# Antibody Fv variants against an HTH arsR-type domain-containing protein

The target was an HTH arsR-type domain-containing protein from Pseudomonadota.

Target sequence: MHEDQAVSALSALAHAQRLRVFRALVVAGLGGLTPSVVADQLGIARNALSFHLKELARAGLVSVEQQGRNLIYRADFSRMNGLLGYLTEHCCQGTPCEVSDPGACAKR

Starting Fv, numbered sequentially along each chain: VH: QVQLVQSGAEVKKPGSSVKVSCKASGYTFTDYAISWVRQAPGQGLEYLGIIYTYLNVTNYNEKFKGRVTITADKSTSTAYMELSSLRSEDTAVYYCARGELSGFGPFFGMDVWGQGTMVTVSS VL: DVVMTQSPLSLPVTLGQPASISCRSSQSLVFNKGLTFLYWFQQRPGQSPRRLIYKVSNRDSGVPDRFSGSGSGTDFTLKISRVEAEDVGVYYCMQDLYNRVTFGQGTKLEIK

The two are predicted to dock like this:
């Protein structure tokens, strides 16, 4: 992942309501969610949600698939993995870090 | 200390519903997810679904979608699992388990489990 | 869905002898470098499941060092270096990659 891609992803996540939309899609997993379900679960107006989904998609953090008349949004776990890899490279003097296990870098 | 305490055993008739509670203590409820798992007598573990308590976002095992509803009440630090249209095959011990949200990934790990709630569906 | 296949399903073992349980996933469980979403649980008779191992090889607090996990990608192993009477129970592997939790069938460990 290049620096420009990492900055784009971080910028898209740097908004409270948009971060909540993204995390809802993370929890939904590979099945994804329709905009109507996201709006209902989070209590977000559809117009505001549309902007957030667009911004997340532009940053590559979500994908969209058309199934008939429905749009299915999914978190892009490959993009998330790339961002985590970018942020943690060179941690622990060039050794990969466990982002889910704080203090791992303190060990040999 | 981290605890998950579940509601007591239930006996239900086919076609009815059951709602099991899971009260969390010893940690910040909204920092962790709550998963639900069941175990029929003599059988293995079967995942039902999960709730992300901060956002009330749920994800269900497709096998149970339409029959299972998972909710959470932040004010009481309690999660609930409701299973409708009960059948004898739904006789099982139902567990809640806490999931740690780590990093940006969708992984929880089920590090703390409730004591289980026996639900018996008899005709 | 990711299918988790355990072998053996029944494991009679003599006290003090090693035991080994295999778990195979139908898909890679690697999320990123250094993160693999494979867990081992122990369920003693009449008890709730207890997590033993998280992320392939990390022992939870209070788990004896005779338990070890290993593996990568799709093939994983739980080993008990010397089986003790308290180790009787059913062992499950589990994955939770992408929030689609699945368990192995379980391996019943018994003292013969």
């Amino acid at each position: 992942m290049h620096e420009d891609q990492a900055v784009s992803a971080l910028s898209a996540l740097a908004h409270a309501q948009r971060l909540r939309v993204f995390r809802a899609l993370v929890v939904a997993g590979l099945g994804g969610l329709t905009p109507s379900v996201v709006a209902d679960q989070l209590g977000i107006a559809r117009n505001a949600l549309s902007f957030h989904l667009k911004e997340l998609a532009r940053a590559g953090l979500v994908s969209v698939e058309q199934q008939g008349r429905n749009l299915i949004y999914r978190a892009d776990f490959s993009r998330m993995n790339g961002l985590l890899g970018y942020l943690t490279e060179h941690c622990c003097q060039g050794t990969p870090c466990e982002v889910s296990d704080p203090g791992a870098c303190a060990k040999r | 200390q981290v605890q998950l305490v579940q509601s007591g055993a239930e006996v239900k008739k086919p076609g009815s519903s059951v709602k099991v509670s899971c009260k969390a203590s010893g940690y910040t409820f909204t920092d962790y997810a709550i998963s639900w798992v069941r175990q029929a007598p003599g059988q293995g573990l079967e995942y039902l679904g999960i709730i992300y308590t901060y956002l009330n976002v749920t994800n269900y095992n497709e096998k149970f979608k339409g029959r299972v509803t998972i909710t959470a009440d932040k004010s009481t630090s309690t999660a609930y699992m409701e299973l409708s249209s009960l059948r004898s095959e739904d006789t099982a011990v139902y567990y809640c388990a806490r999931g740690e949200l780590s990093g940006f990934g969708p992984f929880f790990g089920m590090d703390v489990w409730g004591q289980g709630t026996m639900v018996t569906v008899s005709s | 869905d990711v299918v988790m296949t355990q072998s053996p399903l029944s494991l009679p073992v003599t006290l003090g002898q090693p035991a080994s349980i295999s778990c195979r996933s139908s898909q890679s469980l690697v999320f990123n470098k250094g993160l693999t979403f494979l867990y081992w649980f122990q369920q003693r008779p009449g008890q709730s499941p207890r997590r033993l191992i998280y992320k392939v090889s990390n022992r939870d607090s209070g788990v004896p060092d005779r338990f070890s996990g290993s593996g990568s990608g799709t093939d994983f192993t739980l080993k008990i270096s010397r089986v003790e009477a308290e180790d009787v129970g059913v062992y499950y592997c589990m994955q939770d990659l992408y929030n689609r939790v699945t368990f192995g069938q379980g391996t019943k460990l018994e003292i013969k």

All structures and binding effects were predictions drawn from computer-modelled interfaces, not measurements.

## 1. VH S102M + VH F104R

The CDR-H3 pair VH S102M + VH F104R ranked worse than the starting design, which remained the baseline. It enlarged a small polar side chain and replaced an aromatic ring with a positive charge. Neither design could be placed reliably on the target, so contacts could not explain the difference.

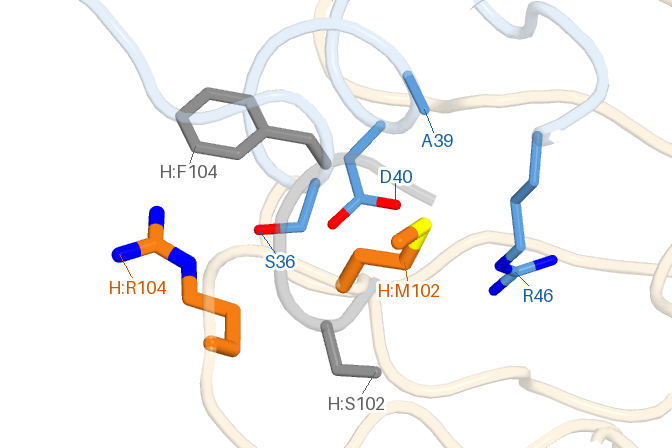
VH S102M + VH F104R near target Ser36, Ala39, Asp40 and Arg46, with the old binder overlaid on the new pose, old side chains gray, new ones orange and target residues blue. In every panel, a dashed line is a polar contact in that particular model; the discussion ignores those that don't recur across predictions.

## 2. VL N99Y

With VL N99Y in CDR-L3, the Fv was predicted to bind worse, and the change was dropped. A small amide became a bulky aromatic group, but the binding geometry was uncertain before and after, leaving the cause unknown.

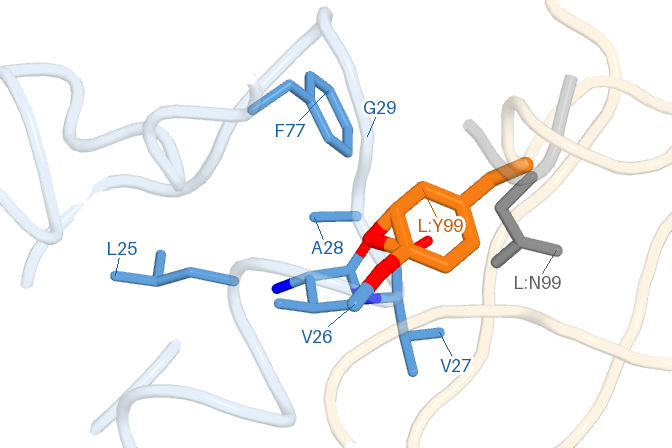
VL N99Y with target residues Leu25 through Gly29 and Phe77.

## 3. VH G103L

VH G103L in CDR-H3 ranked better and became the baseline. The Fv now adopted a credible pose, in which the backbone of VH Leu103 hydrogen-bonded to target Arg23. A backbone bond does not require leucine, so the benefit may have come from restricting a flexible loop or adding nonpolar surface.

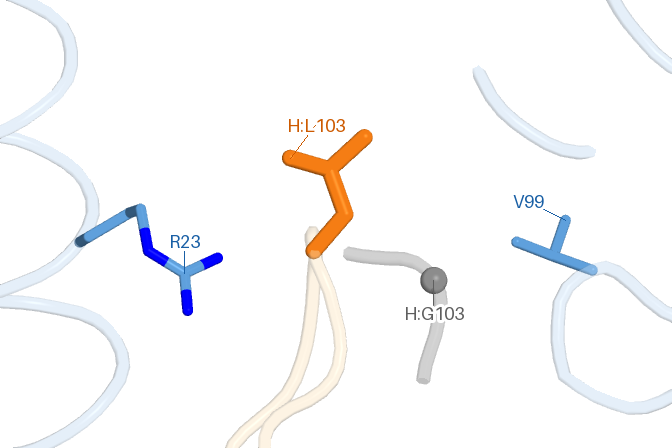
VH G103L with target Arg23 and Val99.

## 4. VH P106L + VL K33S

The variant VH P106L + VL K33S was predicted to bind better, and both changes were carried forward. In CDR-H3, VH Pro106 had rested against target Val26 and Phe77; leucine kept those contacts and also reached Met80. In CDR-L1, VL residue 33 only grazed target Pro96, whether lysine or serine.

Elsewhere, VH Phe104 gained contact with target Phe22, VH Phe107 with target Val27, and VL Phe31 with target Met80. This suggested a closer hydrophobic fit, although this variant alone could not apportion the credit.

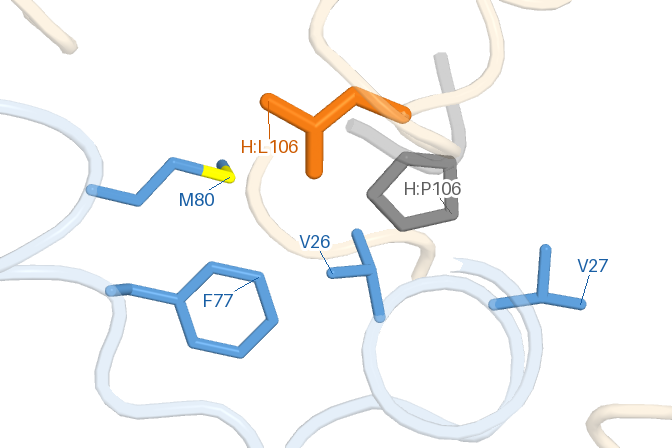
VH P106L with target Val26, Val27, Phe77 and Met80.

## 5. VH V57Y + VL F31A

Combining VH V57Y + VL F31A gave a variant that ranked far worse and was discarded. VH Val57 in CDR-H2 had nestled against target Ala24, Val27 and Gln41. VL Phe31 in CDR-L1 had covered target Met80, Asn81 and Leu84, with a backbone hydrogen bond to Asn81.

Afterwards, no reliable pose remained. Tyrosine may have crowded one patch, or alanine left the other uncovered, but the effects could not be separated.

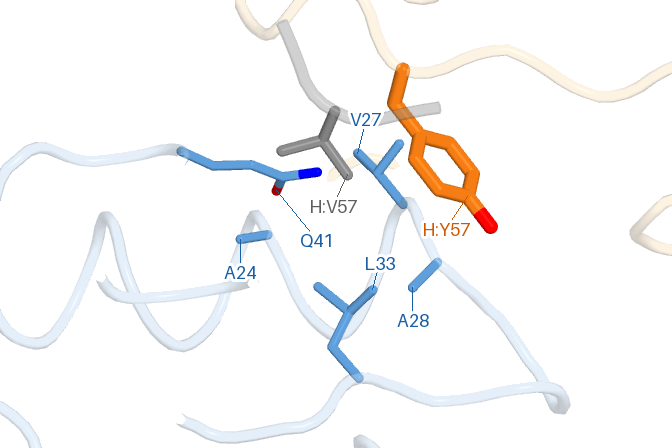
VH V57Y with target Ala24, Val27, Ala28, Leu33 and Gln41.

## 6. VH Y54D

VH Y54D in CDR-H2 ranked about the same, so the baseline kept tyrosine. The ring had only brushed target Arg20, whereas aspartate formed a salt bridge with target Arg23. However, VH Tyr52 lost its hydrogen bond to that arginine, and VH Phe107 lost contact with target Val27. The gain and losses may have cancelled.

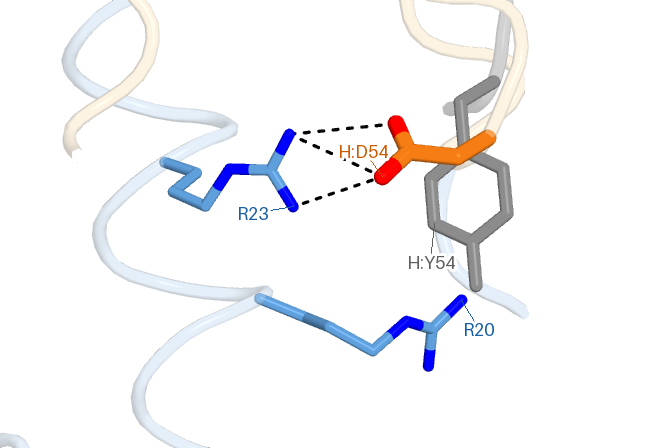
VH Y54D with target Arg20 and Arg23.

## 7. VL K55Y

The CDR-L2 variant VL K55Y was predicted to bind worse and was set aside. Lysine had lain at the fringe of target Glu98 and Asp101, while tyrosine made only marginal contact with target Ser100. Removing a positive charge near acidic residues plausibly cost electrostatic attraction. The hydrogen bond from VL Asn32 to target Asn81 also disappeared, as did the contact between VH Phe107 and target Val27.

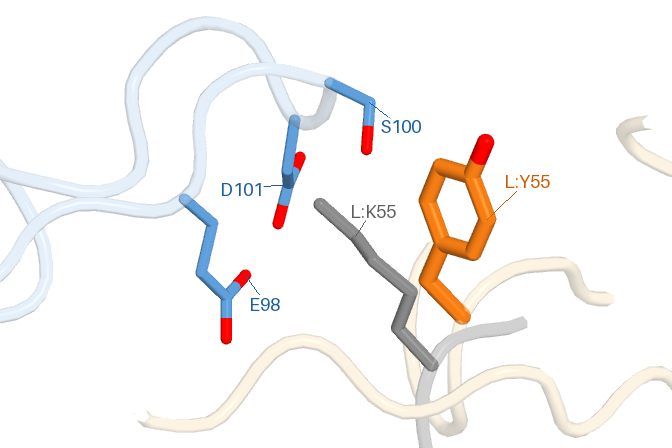
VL K55Y with target Glu98, Ser100 and Asp101.

## 8. VL F31E

On its own, VL F31E ranked far worse, and phenylalanine stayed. Glutamate hydrogen-bonded to target Asn81 but did not reproduce the ring's packing against Met80, Asn81 and Leu84. VL Ser33 gained contact with target Asn81, while VL Asn32 lost its bond to it. A charged group was probably a poor substitute for a broad nonpolar face on this helix.

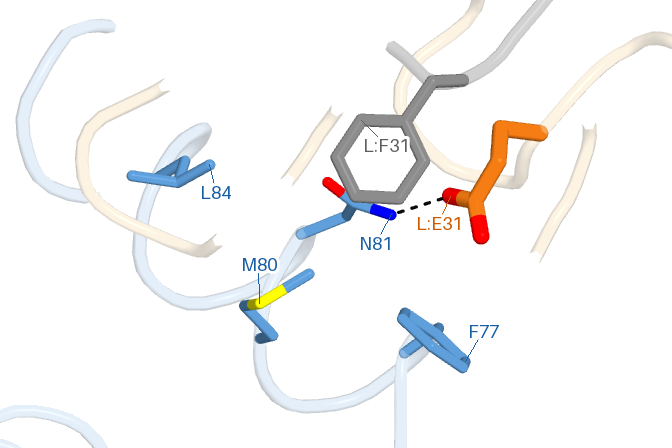
VL F31E with target Phe77, Met80, Asn81 and Leu84.

## 9. VL L35Y

Predicted binding was essentially unchanged by VL L35Y in CDR-L1, which was not retained. Leucine had skimmed target Ser100; tyrosine lay against target Val99 and hydrogen-bonded to the backbone of Val99 and Ser100. Meanwhile, VH Leu106 lost contact with target Phe77, and VL Asn99 lost its bond to the target Val26 backbone. Contacts gained on this loop were apparently paid for elsewhere.

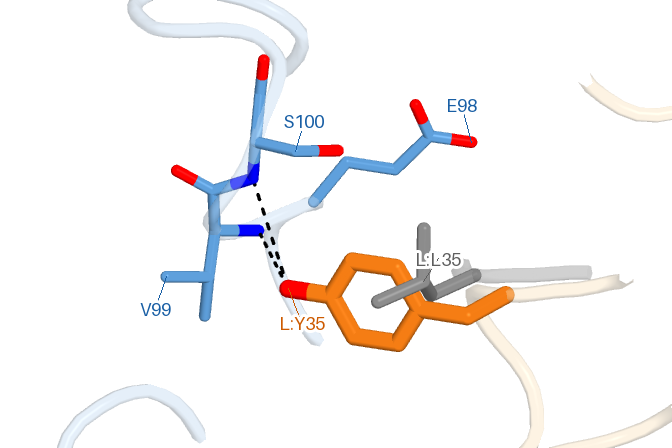
VL L35Y with target Glu98, Val99 and Ser100.

## 10. VH L103N

VH L103N ranked worse, leaving leucine in place. In the baseline, VH Leu103 pressed against target Leu84 and Val99, whereas asparagine made only glancing contacts with target Met80, Leu84 and Ser100. VH Phe104 also parted from target Phe22, and VL Asn99 from the target Val26 backbone. Since leucine and asparagine are similar in size, nonpolar character seemed to matter here, beyond simply replacing glycine.

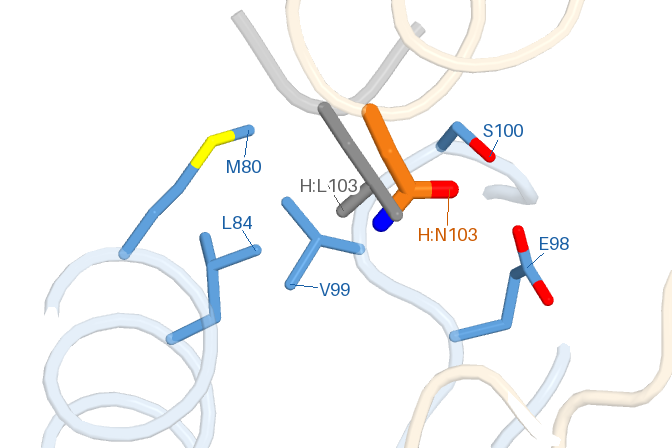
VH L103N with target Met80, Leu84, Glu98, Val99 and Ser100.

## 11. VH Y52A

The Fv carrying VH Y52A in CDR-H2 was predicted to bind better and became the baseline. Tyrosine had contacted target Arg23 and Val27 and hydrogen-bonded to the arginine. Alanine kept only the Val27 contact, while VH Tyr54 settled against target Arg23 and VL Asn99 lost its bond to the target Val26 backbone.

The contacts alone did not explain the improvement. Removing the bulky ring may have let neighboring residues sit more comfortably, outweighing the lost hydrogen bonds.

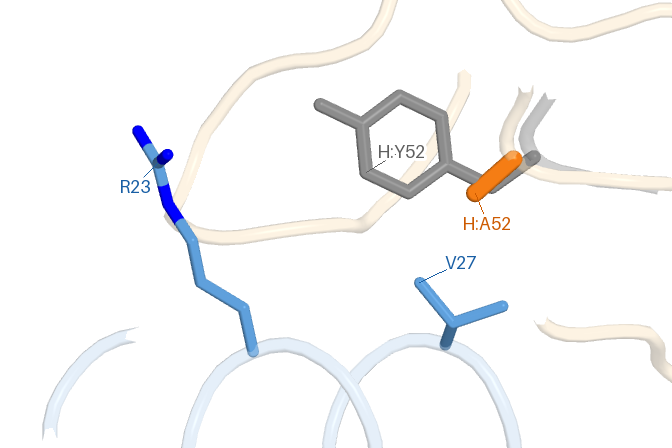
VH Y52A with target Arg23 and Val27.

## 12. VH F104M

VH F104M ranked far worse and was rejected. Phenylalanine had filled a largely hydrophobic site formed by target Leu13, Leu19, Phe22, Arg23, Met80 and Leu84. Methionine retained only Phe22 and Met80, suggesting that a slender, flexible chain could not replace the ring despite being nonpolar.

VH Leu55 also lost contact with target Leu42, and VL Lys55 lost its hydrogen bond to target Ser100. Regained backbone hydrogen bonds involving target Arg23 and Val26 did not compensate.

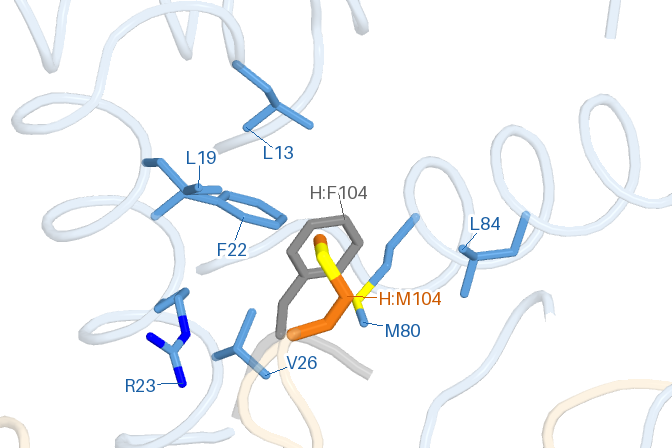
VH F104M with target Leu13, Leu19, Phe22, Arg23, Val26, Met80 and Leu84.

## 13. VL S33R + VL Y98W

Together, VL S33R + VL Y98W ranked worse, and neither was kept. VL Ser33 had made no lasting contact, and arginine scarcely reached target Gly85, Thr88 and Glu89. In CDR-L3, VL Tyr98 had spanned target Leu30 and Phe77, but tryptophan held only Phe77.

VL Phe31 regained target Leu84, yet VH Leu103 lost target Val99, and both VH Phe108 and VL Lys55 lost their interactions with target Ser100. The larger residues may have shifted the Fv away from that loop, though neither could be blamed individually.

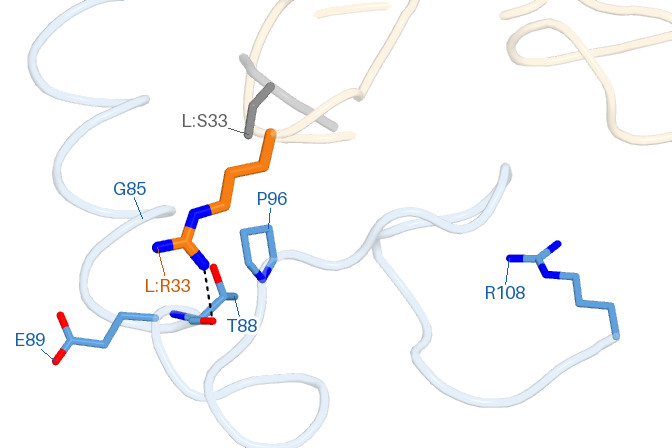
VL S33R with target Gly85, Thr88, Glu89, Pro96 and Arg108.

## 14. VL S33K

Restoring the starting lysine with VL S33K left the ranking about the same, and serine stayed. Neither residue touched the target consistently. This indifference suggested that VH P106L had supplied the benefit in variant 4, although the baseline had since acquired VH Y52A.

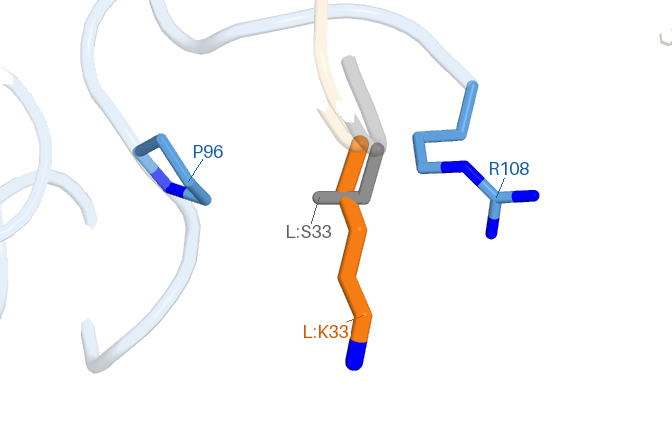
VL S33K with target Pro96 and Arg108.

## 15. VH Y54D

Now alongside VH Ala52, the VH Y54D variant was again predicted to bind about as well as the baseline and was not adopted. Aspartate exchanged the ring's packing against target Arg23 for a salt bridge, while VH Leu55 lost contact with target Leu42. Arginine offers both a packing surface and a charge, and either seemed to serve.

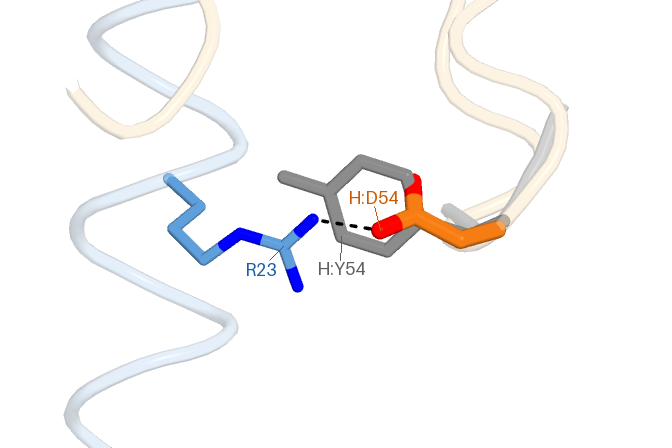
VH Y54D with target Arg23.

## 16. VH N59R + VL F31L

The pair VH N59R + VL F31L ranked far worse, so the baseline stood. In CDR-H2, VH Asn59 had hydrogen-bonded to the backbone of target Val27 and Ala28; arginine merely leaned on Ala28. VL Leu31 still touched target Asn81 but lacked phenylalanine's backbone bond to it and its contact with target Met80.

VH residues 101 to 103 gained interactions with target Arg23, while VH Tyr54, Leu103 and Phe104 lost contact with target Arg23, Val99 and Leu19, respectively. Either change could have driven this rearrangement.

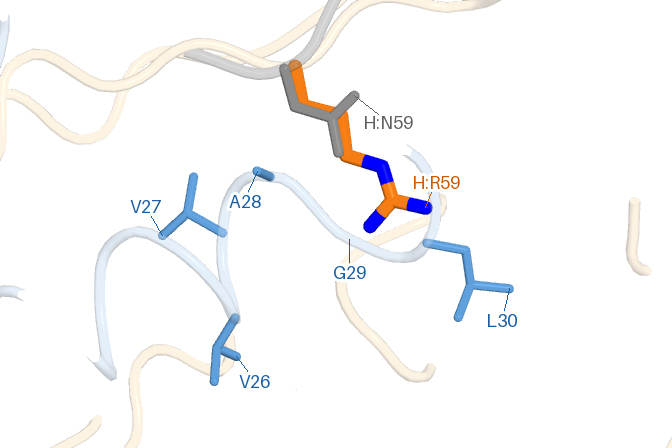
VH N59R with target residues Val26 through Leu30.

## What the predictions favored

The best design carried VH Y52A + VH G103L + VH P106L + VL K33S. It ranked far better than the start and had a confidently modelled interface.

Final Fv: VH: QVQLVQSGAEVKKPGSSVKVSCKASGYTFTDYAISWVRQAPGQGLEYLGIIATYLNVTNYNEKFKGRVTITADKSTSTAYMELSSLRSEDTAVYYCARGELSLFGLFFGMDVWGQGTMVTVSS VL: DVVMTQSPLSLPVTLGQPASISCRSSQSLVFNSGLTFLYWFQQRPGQSPRRLIYKVSNRDSGVPDRFSGSGSGTDFTLKISRVEAEDVGVYYCMQDLYNRVTFGQGTKLEIK

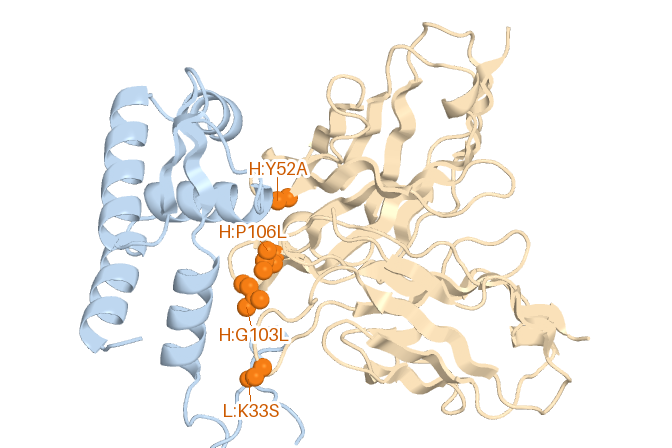
The final complex, with the target pale blue, the binder pale orange and side chains differing from the start shown as orange spheres.

The predictions favored a hydrophobic CDR-H3 against the target's helices. This meant an aromatic VH Phe104 in the site around target Phe22 and Met80, VH Leu103 against target Leu84 and Val99, and probably VH Leu106 against target Val26, Phe77 and Met80. They also favored the ring of VL Phe31 over target Met80 and Asn81, a small residue at VH 52, and a positive VL Lys55 near target Glu98. VH Val57, VH Asn59 and VL Tyr98 supplied further packing or hydrogen bonds, but were changed only in pairs, leaving their individual importance uncertain.

The changes to avoid were those that removed the ring at VH 104 or VL 31, made VH 103 polar, or took the charge from VL 55. Serine and lysine were interchangeable at VL 33, and new polar bonds at VH 54 or VL 35, which came with losses elsewhere, brought no predicted advantage.